How can a helical binder grip a surface where oily and charged side chains lie close together? The site on this target, a DUF982 domain-containing protein from Rhizobiaceae, mixes valine and tryptophan with histidine, arginine and glutamate. Covering nonpolar groups is generally favorable, but polar groups cut off from water need new partners.

Target sequence: MLVNRWEKPLILERDGLRVTITSTEEGVNWLAHEPGQANQAWQHAWQTCRAVHEGRLPAEEARSAVLLAAANRRH

Starting minibinder, 86 residues: SNEPIDYIKSMIVIFVSIVKNQAKDEKLAEKLIKTFLKKVAKIFSKYKEELENAKTEEERDKVWEKIVDEVREVYRELLDLFEKLQ

Predicted complex (target, then binder):
């Protein structure tokens, strides 16, 4: 299958609930459901996920970028 | 398995997010999004019969791989075009 899976899952939060994310595709879904995020970490995460889908970066780079975006989430 | 569909949805989400958030020209962004979605629909239409006629899971997986590959190429081409036009 064509899923860009990660070796270690990310555990993130949405609406006070734990969300476990295991792939670049799930990470993209998480990023898309966080409204009002336009900071540099989020732009970097979108471009990193793009690069993974284009085969230019390993899937683990998207994991790191999503984690950084989550750490820079604005409330 | 819905994995190829989820992968294509992910490409659409990324495409829309990049183009909408980084476009200097909103009309260019709208045009590129419409073009991308049109091309995706054409790719699905192109492979619809081959997908329906696949007799094994292996054959079906191969058809989906072709669909994903063509969508990815359009995705790459249109994002490269977007960056050149800005």

All structures and outcomes here are computed predictions rather than measurements, and real binding may differ. The binder meets the target with helices 1 and 3. Each mutant is made from the best design so far, called the parent, and is compared with it.

What happens when the binder's Ile18 is changed to Val and its Asp80 to Asn?

Prediction: The pair is expected to weaken binding. In the parent, Ile18 on helix 1 rests against the target's Trp46 and Arg50, while Asp80 on helix 3 forms a salt bridge with that arginine. The swaps trim a carbon and remove a charge, but the mutant cannot be placed reliably on the target, and their effects cannot be separated.

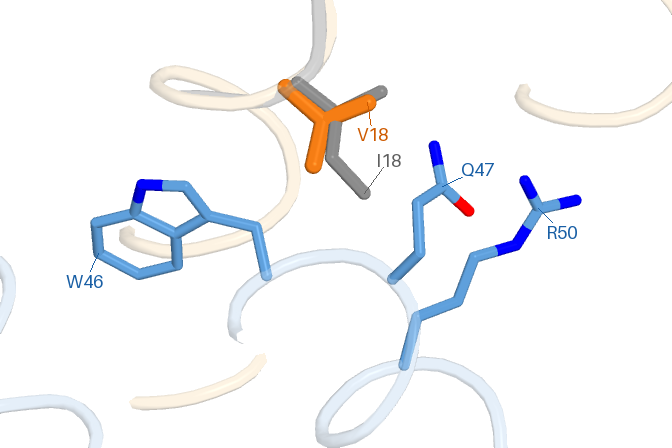
Ile18 to Val on the parent's pose, with the old side chain gray, the new one orange and the target's Trp46, Gln47 and Arg50 blue. Throughout, dashed lines are the polar contacts of just the one model drawn; some don't hold up in repeat predictions, and the text doesn't count them.

What about Ile18 to His with Asp80 to Trp?

Prediction: This combination is predicted to be damaging. A polar ring replaces the hydrocarbon beside the target's Trp46, and a bulky ring replaces the acid. With no dependable pose to inspect, either could be responsible.

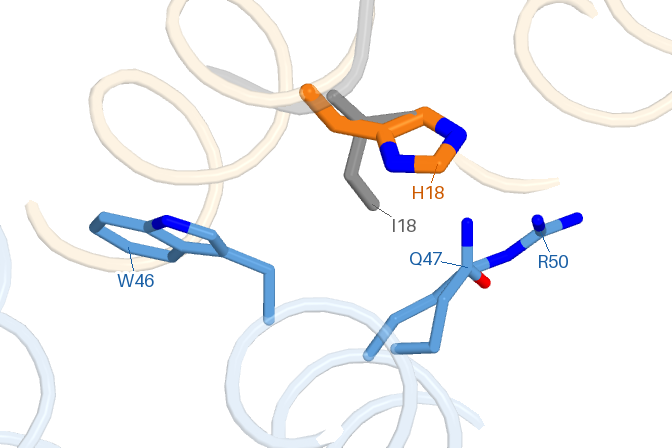
Ile18 to His, overlaid on the parent's pose beside the target's Trp46, Gln47 and Arg50.

How does Asp80 to Gln fare alone?

Prediction: It is predicted to strengthen binding, and this mutant becomes the parent. The salt bridge to the target's Arg50 disappears, and Gln80 finds no lasting partner. The binder's Ile18 also loses touch with target Trp46, and its Gln22 loses a hydrogen bond to target Gln43. These losses do not explain the gain, but they suggest that this salt bridge is dispensable.

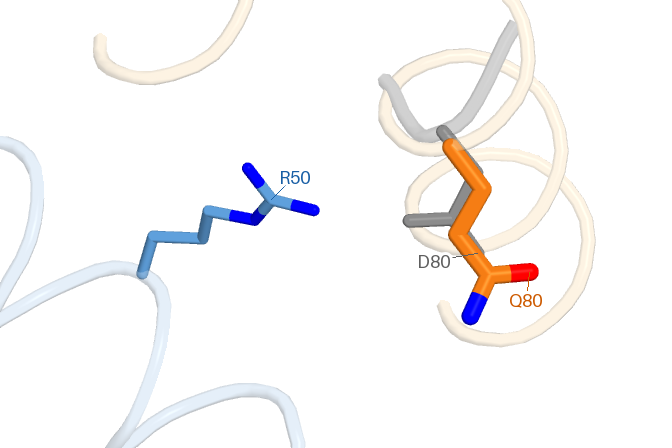
Asp80 to Gln, shown with the target's Arg50.

What follows from Glu3 to Ile together with Ile14 to Met, both on helix 1?

Prediction: Modelled binding is much weaker, and no reliable pose emerges. The binder's Glu3 lies against target Val3 in the parent, while Ile14 sits among the target's Val28, Trp46, Cys49, Arg50 and His53. Flexible methionine may fit that central patch poorly, although the lost charge at position 3 could also matter.

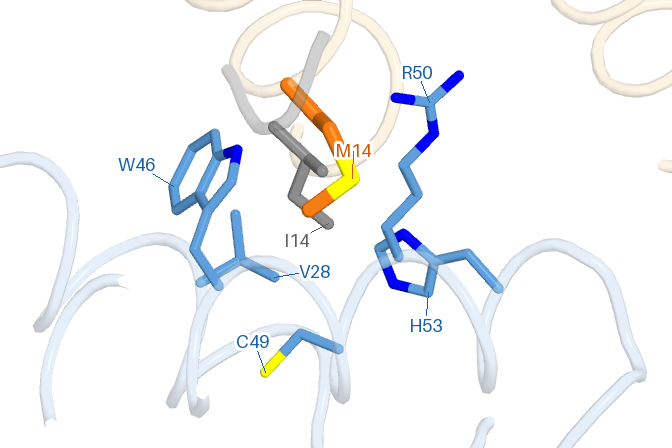
Ile14 to Met amid the target's Val28, Trp46, Cys49, Arg50 and His53.

What does Gln80 to Trp do on helix 3?

Prediction: The swap is expected to be severely damaging. Gln80 has no steady hold on the target, so lost contacts at this position cannot account for the result. The large ring may disturb the approach to the target's Arg50, but the complex is too uncertain to tell.

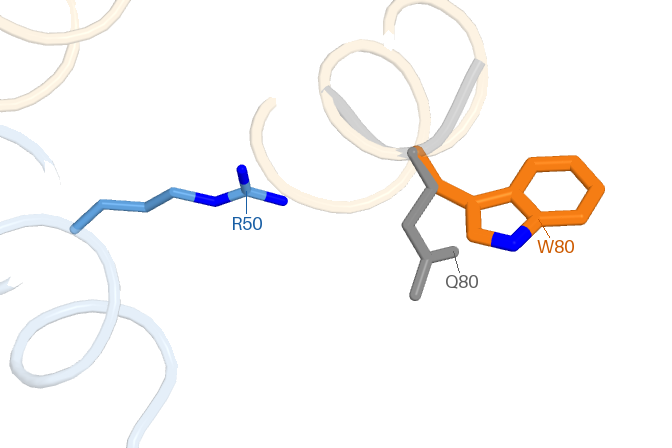
Gln80 to Trp, placed on the parent's pose near the target's Arg50.

How does the binder respond to Pro4 to Tyr plus Tyr7 to Gln?

Prediction: Together they are predicted to weaken binding greatly, leaving no trustworthy pose. In the parent, Pro4 touches the target's Met1, and Tyr7 lies against target Glu25 and His53 while hydrogen bonding to the His53 backbone. Glutamine can form hydrogen bonds but lacks a broad ring for packing. That is one possible cause, and the added bulk at position 4 is another.

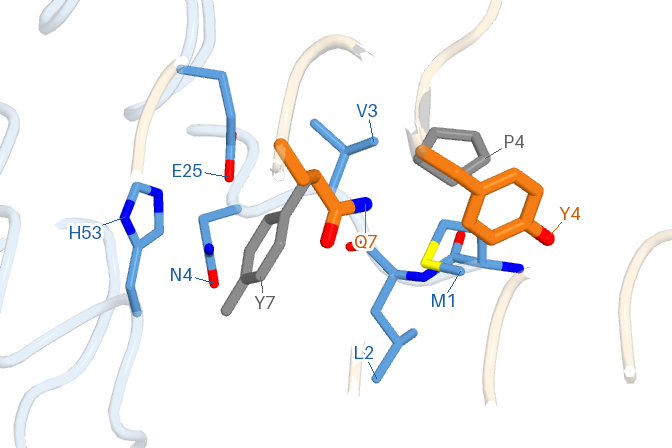
Pro4 to Tyr and Tyr7 to Gln on the parent's pose, with target residues including Met1, Glu25 and His53.

What is the effect of Ile18 to Met?

Prediction: Binding is expected to weaken. Ile18 leans on the target's Arg50, whereas Met18 only grazes target Asn29 and His53 as the binder shifts position. The binder's Tyr7 and Arg72 lose their hydrogen bonds to the His53 backbone, and its Ser10 leaves target Val28. The cost probably comes from this wider rearrangement.

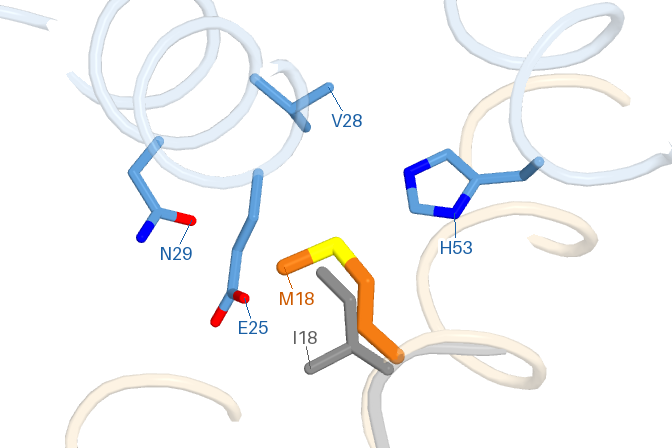
Ile18 to Met, with the old binder laid onto the new pose near the target's Glu25, Val28, Asn29 and His53.

And Ile18 to Tyr?

Prediction: This swap is predicted to be highly damaging. A long, rigid ring may not fit where isoleucine meets the target's Arg50, though there is no credible pose to confirm that.

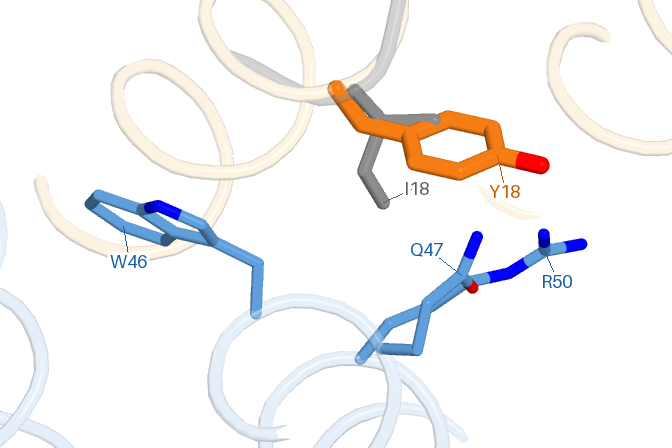
Ile18 to Tyr on the parent's pose, beside the target's Trp46, Gln47 and Arg50.

What happens one helical turn away, with Ile14 to Tyr?

Prediction: Computed binding weakens sharply, and the binder's placement becomes uncertain. Ile14 covers the patch around the target's Val28, Trp46 and Cys49. Tyrosine may push its hydroxyl into these largely nonpolar surroundings without a partner to replace water.

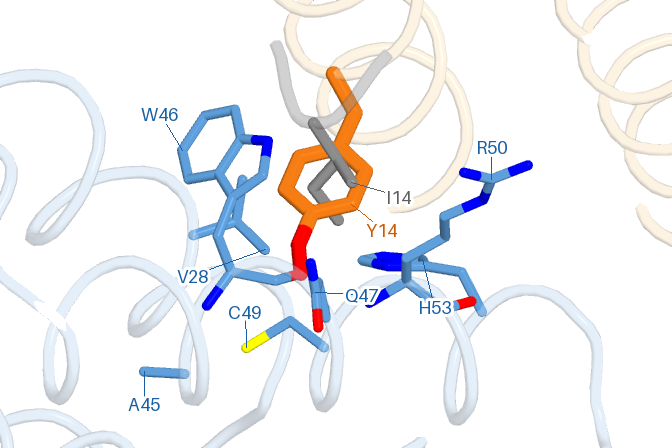
Ile14 to Tyr among target residues including Val28, Trp46, Cys49, Arg50 and His53.

How do Ile14 to Phe and Ile18 to Met behave together?

Prediction: The pair is predicted to be advantageous, and both swaps pass into the new parent. Phe14 keeps isoleucine's contacts with the target's Val28, Trp46, Arg50 and His53, though not Cys49, while Met18 merely brushes Trp46, Gln47 and Arg50. On helix 3, the binder's Tyr75 trades packing against Arg50 for packing and a hydrogen bond with His53, and its Arg72 reaches target Glu54. The binder's Ser10 and Val13 give up some packing.

Because Met18 alone is predicted to be damaging, Phe14 appears to supply the benefit, at least alongside methionine. Its ring plausibly covers the patch without the burden of a hydroxyl.

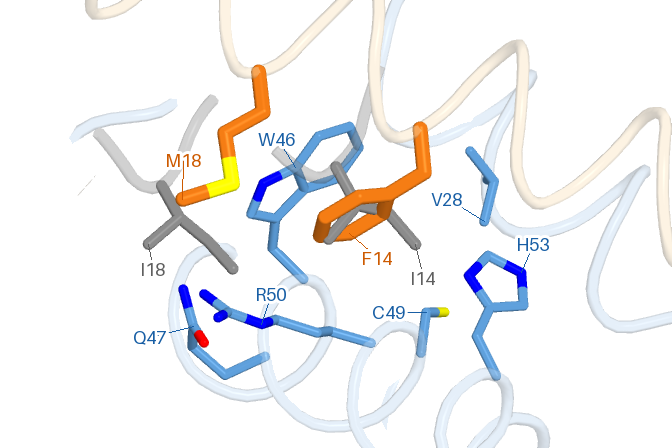
Ile14 to Phe and Ile18 to Met, with the target's Val28, Trp46, Gln47, Cys49, Arg50 and His53.

What comes of Ser10 to Gln with Asn21 to Thr, both on helix 1?

Prediction: They are expected to weaken binding substantially. The parent's Ser10 sits against target Glu25 and hydrogen bonds to His53, whereas Asn21 hardly reaches target Gln37. Crowding at position 10 is a reasonable guess, but the pose is unresolved and neither swap is tested alone.

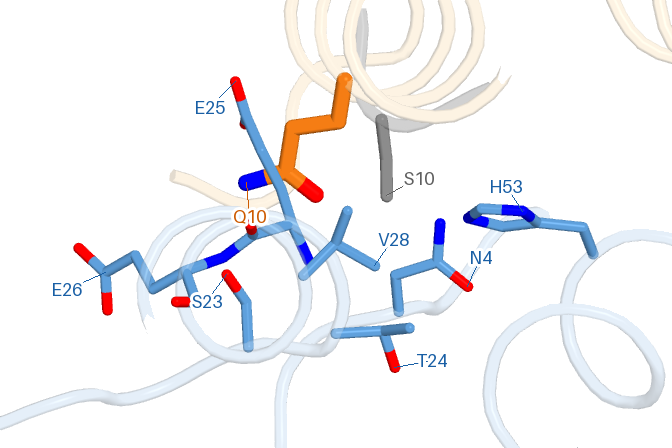
Ser10 to Gln on the parent's pose, with target residues including Glu25, Val28 and His53.

What does Ser10 to Leu do by itself?

Prediction: It is predicted to be very damaging, with no convincing bound arrangement. Leucine cannot make serine's hydrogen bond to the target's His53, and it needs much more room. The space beside target Glu25 may simply be too tight.

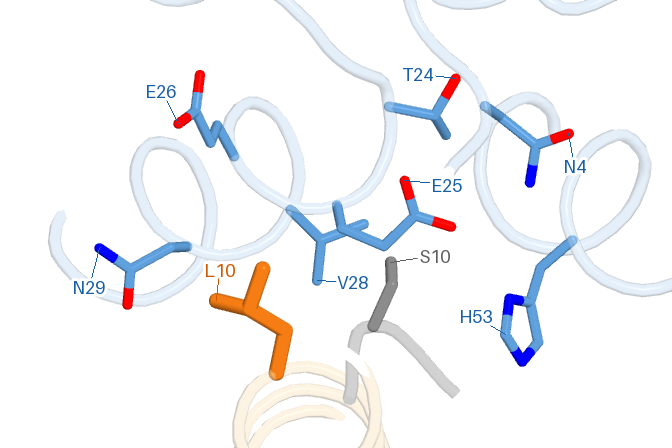
Ser10 to Leu near target residues including Thr24, Glu25, Val28 and His53.

How about Ser10 to Lys combined with Glu83 to Trp?

Prediction: Expected binding is far weaker, and the binder has no well-defined position. Lysine puts a long chain where serine meets the target's Glu25 and His53, while tryptophan removes the salt bridge from Glu83, on helix 3, to target Arg50. Either could outweigh any attraction between the lysine and Glu25.

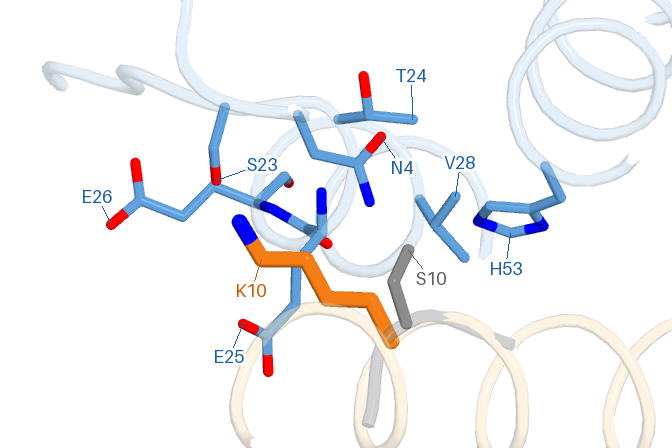
Ser10 to Lys, overlaid on the parent's pose near the target's Glu25, Glu26, Val28 and His53.

What changes with Tyr75 to Ser on helix 3?

Prediction: The swap is predicted to weaken binding greatly. Like tyrosine, serine touches the target's His53 and hydrogen bonds to it, but the contact with Glu54 goes and the binder moves. Its Phe14 and Met18 gain some packing, yet its Tyr7 lets go of His53 and its Glu3 loses a salt bridge to target Arg5. The ring's reach may help to set the orientation of the whole binder.

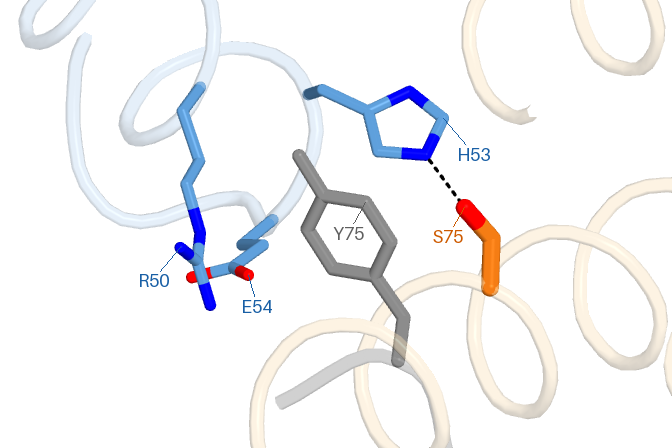
Tyr75 to Ser beside the target's Arg50, His53 and Glu54.

What results from Tyr7 to Gln paired with Phe14 to Tyr?

Prediction: This pair is expected to be severely damaging and gives no reliable pose. Tyr7 in the parent contacts the target's Asn4 and His53 and hydrogen bonds to the His53 backbone, while Phe14 covers the patch around target Val28 and Trp46. The mutant removes a ring at one position and adds a hydroxyl at the other. The outcome agrees with earlier mutants carrying Gln7 or Tyr14, without dividing the blame.

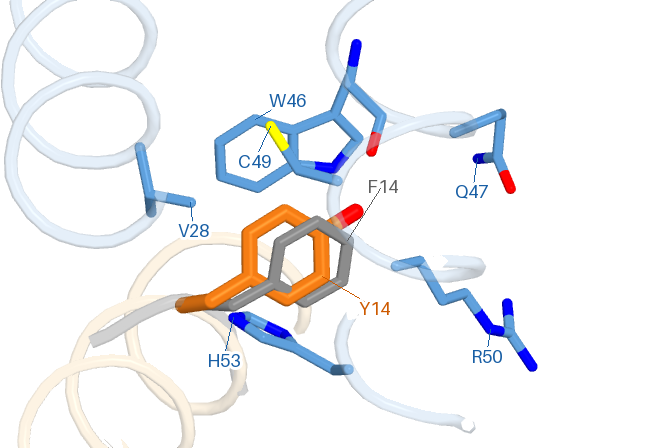
Phe14 to Tyr on the parent's pose, among target residues including Val28, Trp46, Arg50 and His53.

How do the neighboring swaps Ser10 to Thr and Met11 to Ser fare?

Prediction: They are predicted to strengthen binding greatly, and the mutant becomes the parent. Thr10 gives up serine's hydrogen bond but nestles against the target's Val28 and His53 as well as Glu25. Ser11 replaces methionine's packing against His53 with hydrogen bonds to it, through both side chain and backbone.

Elsewhere, the binder's Glu3 gains packing with target Val3, and its Val13 moves from target Val28 to Trp46. Its Ser17 leaves Trp46, its Arg72 loses the bond to the His53 backbone, and its Asp6 approaches the like-charged target Glu26. Threonine's extra methyl may fill a small gap while Ser11 takes over the polar role, although neither can be credited separately.

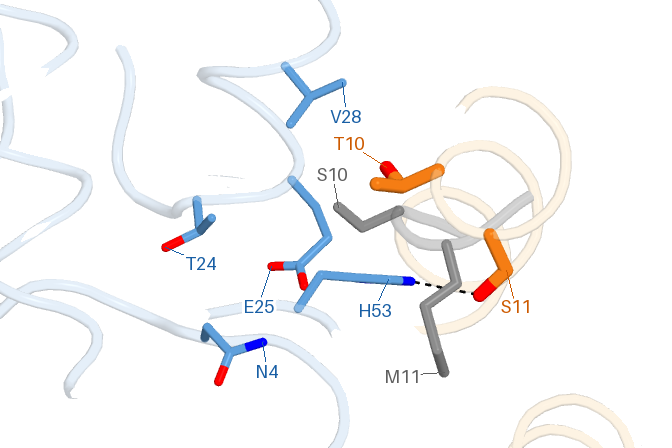
Ser10 to Thr and Met11 to Ser, with the target's Asn4, Thr24, Glu25, Val28 and His53.

What is the effect of Tyr75 to Glu?

Prediction: The swap is expected to be highly damaging. Tyr75 now lies against the target's Glu54 and hydrogen bonds to it, whereas Glu75 makes no persistent contact. The binder's Tyr7 also leaves target Glu25, and its Ser11 loses the backbone hydrogen bond to His53. As with serine here, losing the ring probably matters, and repulsion from Glu54 may add to the cost.

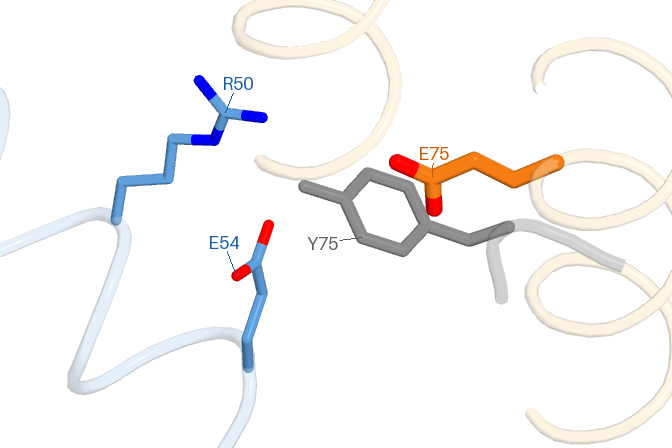
Tyr75 to Glu near the target's Arg50 and Glu54.

The best design overall carries Ser10 to Thr, Met11 to Ser, Ile14 to Phe, Ile18 to Met and Asp80 to Gln. It is predicted to bind far more strongly than the start, and its interface is modelled with confidence.

Final sequence: SNEPIDYIKTSIVFFVSMVKNQAKDEKLAEKLIKTFLKKVAKIFSKYKEELENAKTEEERDKVWEKIVDEVREVYRELLQLFEKLQ

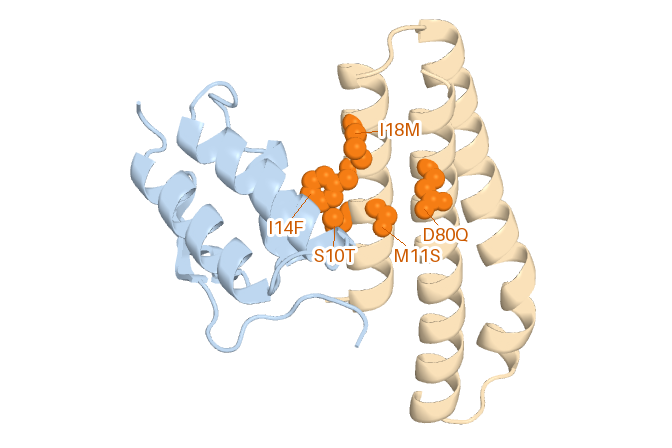
The whole final complex, with the target pale blue, the binder pale orange and the side chains that differ from the start as orange spheres.

What does this target want from a binder?

The predictions favor a helix 1 that covers the nonpolar patch around the target's Val28 and Trp46 while offering hydrogen bonds to its His53. At the center they favor phenylalanine at binder position 14, where tyrosine fares badly. Beside it they favor small hydroxyl-bearing residues, with Thr10 packing closely and Ser11 bonding to His53. Every mutant with a longer chain at position 10 ranks far lower. The binder's Tyr7 adds both packing and a bond to the His53 backbone, though it is only ever replaced alongside another swap.

On helix 3, the predictions favor keeping Tyr75 against the target's Glu54 and avoiding a tiny or acidic replacement. At binder position 80, glutamine is preferred to both tryptophan and the salt-bridging aspartate. Position 18, next to the target's Arg50, appears best served by isoleucine, or by methionine when Phe14 is present, and the ring-bearing side chains tried there appear only in mutants with weaker predicted binding.